# Reading a nanobody interface, one mutant at a time

Our target was a MerR-like DNA binding protein from Actinomycetes, possibly just one domain of it: MCDRSHMLIGELSRASGVPARLLRYYEEQGLLRPGRDGKGYRTYDPGAVDLVSRIRELLAAGRSTDDIRGLMPCPLDPGRWVSPARRR

Our starting binder was this nanobody: QVQLVESGGGLVQAGGTLKLSCAASGSISSFDRMAWYRQAPGKQRELVASILDDGSTYYADSVKGRFTISKDNAENTLYLRMNSLKPEDTAVYYCKAVRLVRGGDEDYWGQGTQVTVSS

Predicted complex (target, then binder):
Amino acid sequence: MCDRSHMLIGELSRASGVPARLLRYYEEQGLLRPGRDGKGYRTYDPGAVDLVSRIRELLAAGRSTDDIRGLMPCPLDPGRWVSPARRR
Amino acid sequence: QVQLVESGGGLVQAGGTLKLSCAASGSISSFDRMAWYRQAPGKQRELVASILDDGSTYYADSVKGRFTISKDNAENTLYLRMNSLKPEDTAVYYCKAVRLVRGGDEDYWGQGTQVTVSS
């Protein structure tokens, strides 16, 4: 049984076309939440490529990172977009 | 401080072509997004096209297929090539540059260049 693949930041950068600097910036801004492997490196689910693509589309369309964070009902897991946990 | 200066506007007949330039006083490779906006008299400023640091682009539906945004990092210049111009494209066109920083975006705007399309 193959384990589900997790990507390191370099692999996500290549798959998404986004420099690792910006991926770390998106994490800092609360738009991405990587896991960590046994050596402390950032790890990402395969779904992170789609999340990064969505962030890039919104940025290109003129939304700020604050706007994008407010549109995300849960922190940074593509399977959790439907929760409005940030309403207060 | 970065200054942005637009040029290339003018009067053109419908169906014509113009190329706008936006010259930056500093390196444009440091911006995460550059864009063209336009504002017609009595209307709100609207996004026309944008380009991200990786070259990916966005176009408003009203200009898709007719306008092309591009940039030249070596010349520190953003471009907008406008083909098949229509009278409704008449507006002041503004260059915008954005740097993504903690605590919010840093926005820089040009002074605008007039584009007038006669019927």

The site lay mostly on target helices, at R21, L22, Y25, E28, R56, L59, A60, A61 and T65, with G17, P19 and G62 in loops. Every structure and binding effect here was predicted by computation, not observed in an experiment.

A script made each mutant from the working design, meaning the best one so far, and the two were compared. The replacements were all in the nanobody, numbered sequentially rather than by an antibody scheme.

## 1. R102S

We began in CDR3 with R102S. The arginine had no contacts we could trust, because the starting nanobody could not be placed reliably on the target.

The predicted effect was positive, and this became the working design. A defined pose emerged, with S102 hydrogen bonding to the target's E28. Perhaps a short polar side chain fitted where a long one could not.

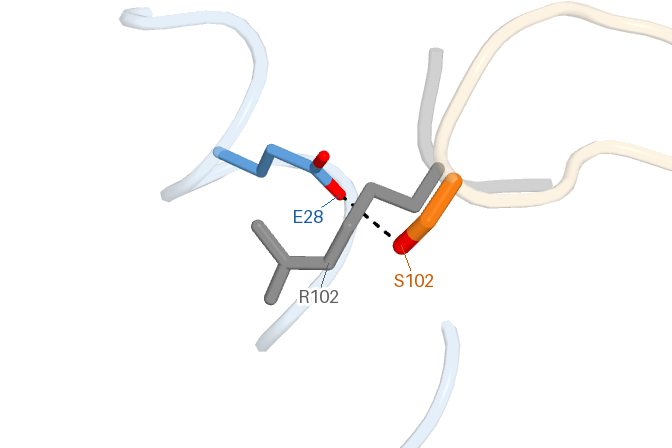
R102S near target E28, with the old binder laid onto the new pose, the old side chain gray, the new one orange and the target blue. Here and below, any dashes link polar atoms that lie close in one sampled model; the description keeps to bonds found in a majority of the models.

## 2. L100M

Also in CDR3, L100 rested against the target's L22 and Y25, while its backbone hydrogen bonded to R21. This mutant carried L100M.

Here the predicted effect was positive, so we kept the methionine. It preserved those contacts and also reached the target's L59. A longer, unbranched side chain probably filled this hydrophobic patch more completely.

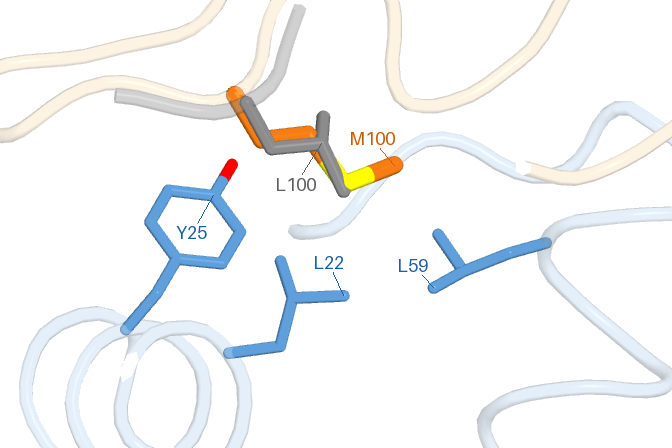
L100M with target L22, Y25 and L59.

## 3. L52K

Over in CDR2, L52K replaced a leucine that lay against the target's R56 and A60.

This had a strongly negative predicted effect, and the leucine stayed. The mutant had no reliable pose. A likely reason is that lysine put a positive charge beside R56 while giving up a hydrophobic contact.

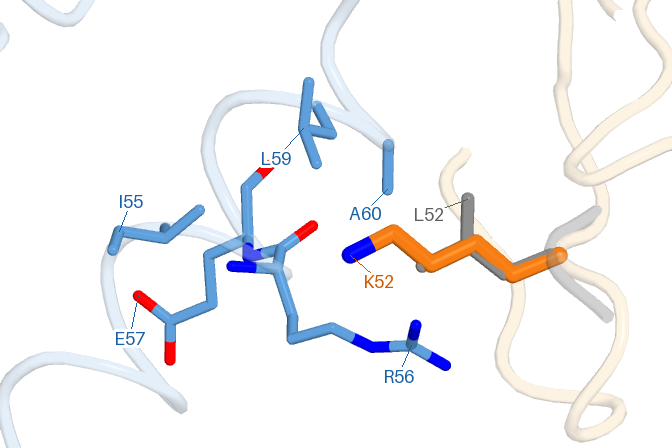
L52K, laid onto the earlier design's pose, with target I55, R56, E57, L59 and A60.

## 4. S102T

S102T added a methyl group to the serine that hydrogen bonded to the target's E28.

The predicted effect was essentially neutral, and we stayed with serine. Threonine leaned against E28 without the hydrogen bond. Either the new contact compensated, or being small mattered more here than the bond did.

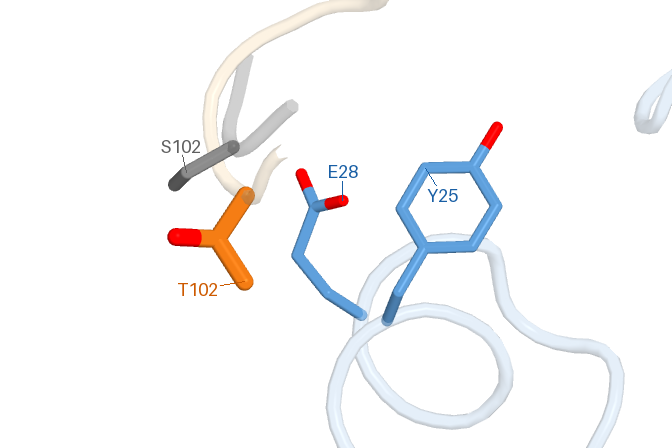
S102T with target Y25 and E28.

## 5. Y58S

Y58, in CDR2, covered the target's A60 and A61. Y58S removed its ring.

The predicted effect was negative by a wide margin, so tyrosine remained. Serine touched only A60, and a new contact between the nanobody's L52 and the target's L59 did not make up the difference. Alanines offer little surface, and it probably took a broad side chain to span both.

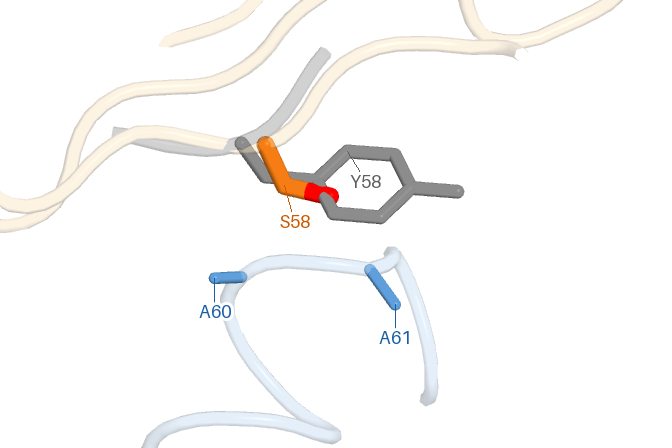
Y58S with target A60 and A61.

## 6. M100L/G103R

M100L/G103R changed two CDR3 residues. M100 contacted the target's R21, L22, Y25 and L59, and the backbone of G103 hydrogen bonded to E28.

Together they had a large negative predicted effect, and neither was kept. Leucine retained only Y25 and arginine found no lasting partner, although the backbone of S102 gained a hydrogen bond to the target's Q29. The loop may have shifted without its flexible glycine, but we had also undone an earlier gain, so the blame could not be divided.

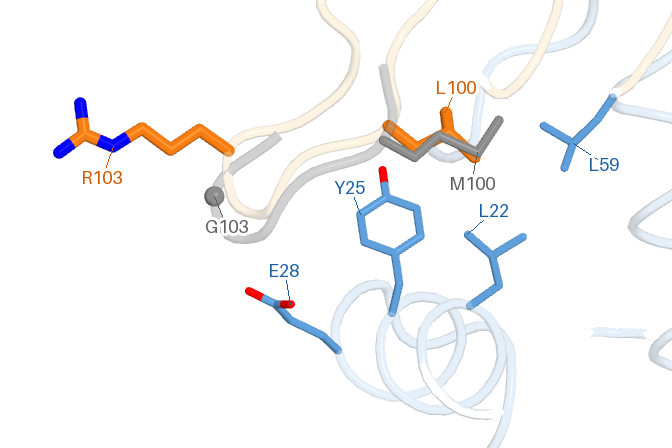
M100L/G103R with target L22, Y25, E28 and L59.

## 7. D32S/R33Y

In CDR1, D32 formed a salt bridge with the target's R21, and R33 hydrogen bonded to the backbone of L59 and A60. D32S/R33Y removed both charges.

For this pair the predicted effect was strongly negative, and we set it aside. S32 lay against L22 and Y33 against L59 and A60, but the polar links were gone, as was M100's backbone bond to R21. Losing the hold on R21 was a plausible cause, though the pair could not isolate it.

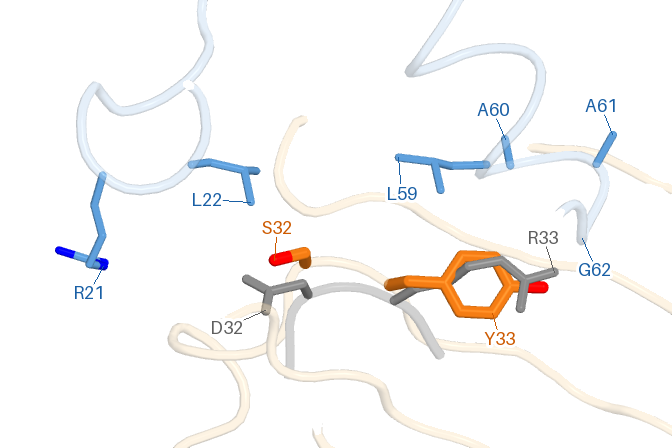
D32S/R33Y with target R21, L22, L59, A60, A61 and G62.

## 8. D32F

D32F changed the aspartate alone, putting an aromatic ring in place of the partner of the target's R21.

A large negative predicted effect followed, and D32 stayed. No dependable pose remained. Rings can stack against arginine, but here one apparently could not stand in for a compact negative charge.

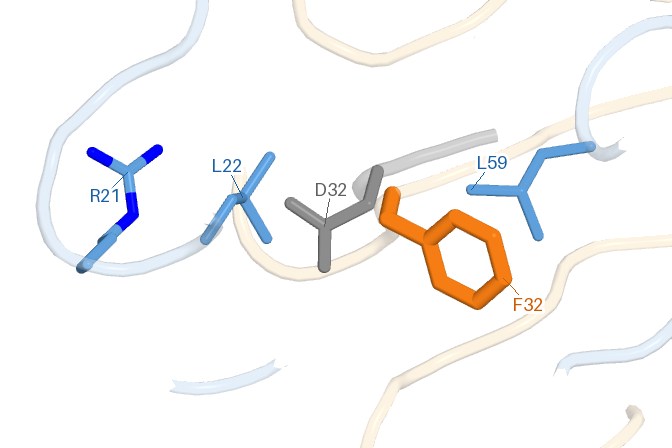
D32F with target R21, L22 and L59.

## 9. D32Y

D32Y offered the target's R21 a ring with a hydroxyl instead of its salt bridge.

The predicted effect was sharply negative, leaving the working design unchanged. This mutant could not be placed with confidence either. All three mutants lacking D32 had fared badly, whether the substitute was small or large, which suggested that the charge mattered.

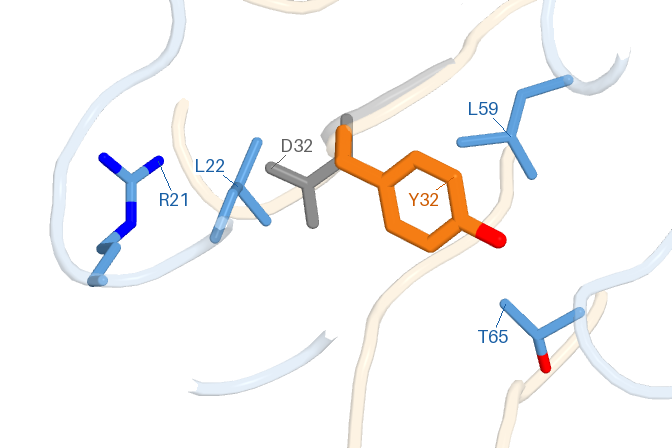
D32Y with target R21, L22, L59 and T65.

## 10. V101L

Back in CDR3, V101 only grazed the target's Y25 and E28. V101L lengthened it by one carbon.

The predicted effect came out positive, and leucine joined the working design. It merely brushed Y25, so the contacts did not explain the gain. It may have favored a suitable loop shape.

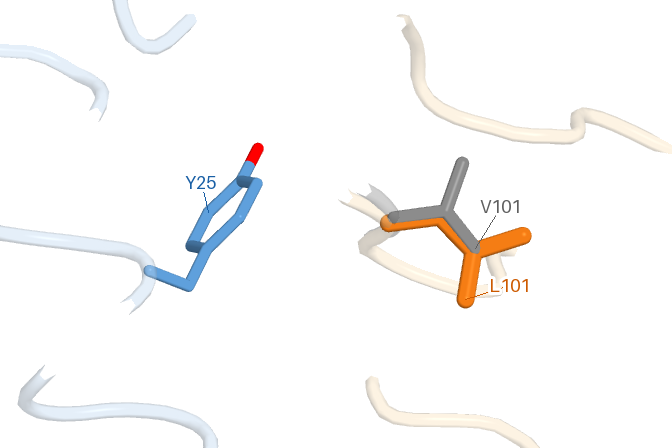
V101L with target Y25.

## 11. Y58G

Y58G took away the whole side chain that spanned the target's A60 and A61.

We saw a strongly negative predicted effect and retained tyrosine. Glycine hardly reached A60. The nanobody's L52 picked up L59, but its R33 lost the bond to A60's backbone and its framework L47 lost contact with A61. The ring seemed to support its neighbors' contacts too.

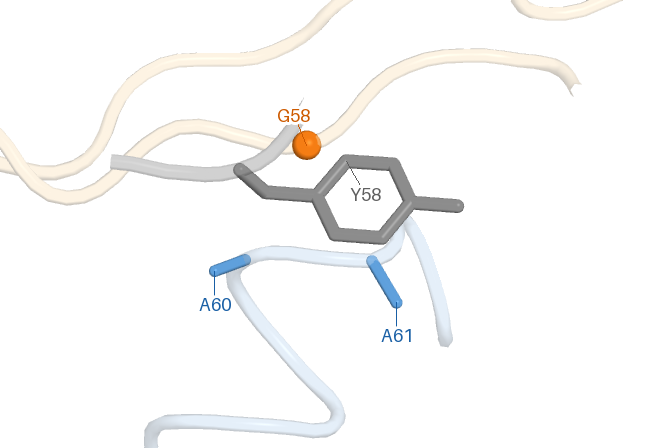
Y58G with target A60 and A61.

## 12. L101G

L101G removed the leucine side chain, at a position with only a glancing contact to the target's Y25.

Its predicted effect was negative, so leucine stayed. The faint contact persisted, and the nanobody's D105 gained a backbone hydrogen bond to Y25, while R33 lost its bond to A60. With leucine ahead of both valine and glycine, bulk here may have helped steady CDR3.

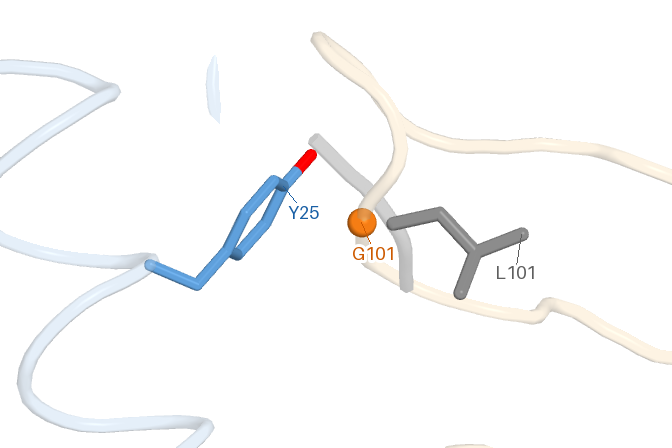
L101G with target Y25.

## 13. Y58F

Y58F removed just the hydroxyl from the ring over the target's A60 and A61.

The predicted effect was negative, though less so than with serine or glycine, and we kept tyrosine. Phenylalanine still covered both alanines. The ring therefore seemed to do much of the work, with the hydroxyl adding something the contacts did not reveal.

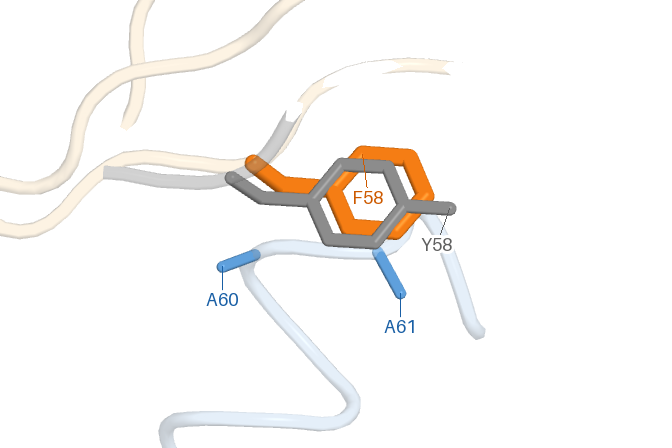
Y58F with target A60 and A61.

## 14. D54Q

D54, in CDR2, made a salt bridge with the target's R56. D54Q made it longer and neutral.

That produced a large negative predicted effect, and the aspartate remained. Glutamine still touched R56, and the nanobody's S56 gained a hydrogen bond to that arginine, but neighboring D53 lost its own salt bridge to it. One replacement had cost two charge pairs, which a neutral hydrogen bond probably could not repay.

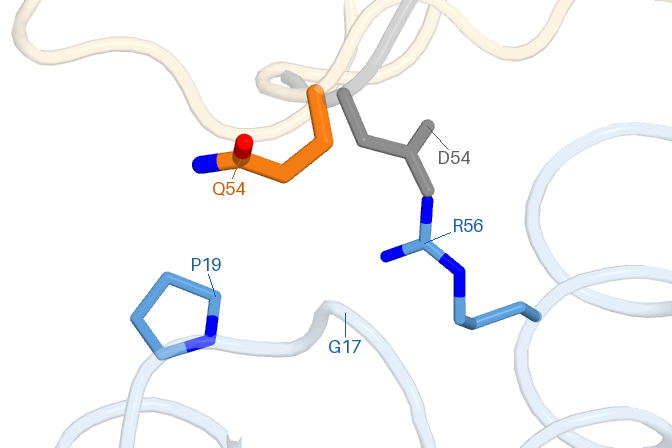
D54Q with target G17, P19 and R56.

## 15. R33I/D107T

R33I/D107T combined CDR1 and CDR3 replacements. R33 hydrogen bonded to the backbone of the target's L59 and A60, while D107 had no consistent target contact.

The pair's predicted effect was positive, and both were carried forward. I33 only skimmed L59, and T107 also lacked a stable partner, so the contacts did not account for the gain, and neither replacement could claim it alone. We did learn that R33's hydrogen bonds were dispensable in this combination.

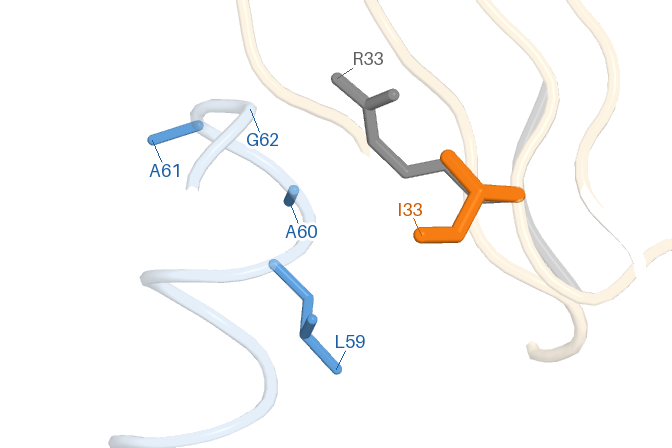
R33I with target L59, A60, A61 and G62.

## 16. Y58I

Y58I put a branched aliphatic side chain in place of the ring covering the target's A60 and A61.

The predicted effect proved strongly negative, and tyrosine stayed. Isoleucine reached only A60, although the nanobody's I33 settled against L59. Hydrophobicity alone seemed insufficient, since only the aromatic residues had spanned both alanines.

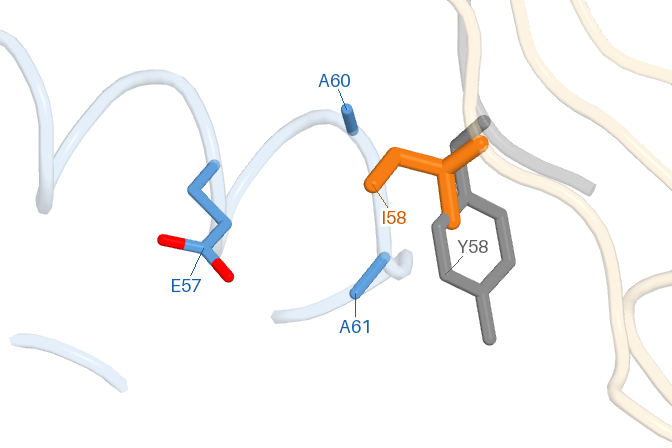
Y58I with target E57, A60 and A61.

## What this target wanted

The best design overall came from mutant 15 and carried R33I/L100M/V101L/S102's parent replacement R102S, plus D107T. It had a confidently modelled interface and was predicted to do far better than the start.

Its sequence was: QVQLVESGGGLVQAGGTLKLSCAASGSISSFDIMAWYRQAPGKQRELVASILDDGSTYYADSVKGRFTISKDNAENTLYLRMNSLKPEDTAVYYCKAVRMLSGGDETYWGQGTQVTVSS

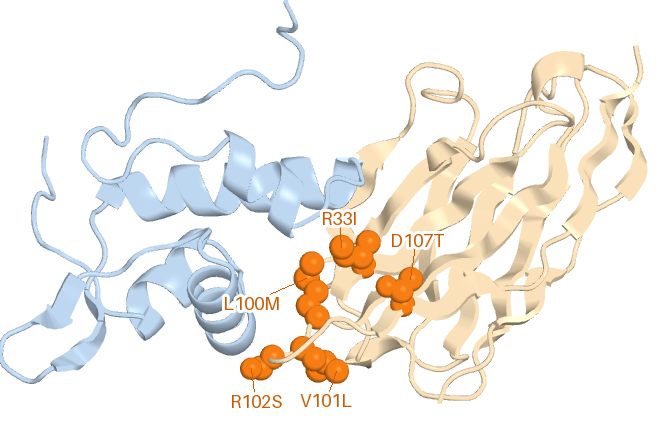
The final complex, with the target pale blue, the binder pale orange and side chains that differ from the start as orange spheres.

The predictions favored acidic partners for the target's two arginines: the nanobody's D32 for R21, and D53 and D54 for R56. Between them, they favored hydrophobic cover, with M100 across L22, Y25 and L59, L52 against R56 and A60, and a tyrosine at 58 spanning A60 and A61.

At the edge, a small serine or threonine at 102 suited the target's E28, and leucine was preferred at 101 despite its slight contact. The nanobody's L47 against A61, S50 bonded to A60's backbone and D105 bonded to Y25 completed the modelled interface, though none of these, nor D53, was ever replaced.

The changes to avoid, according to the predictions, were neutralizing D32 or D54, putting lysine beside the target's R56, and trimming Y58, above all by removing its ring.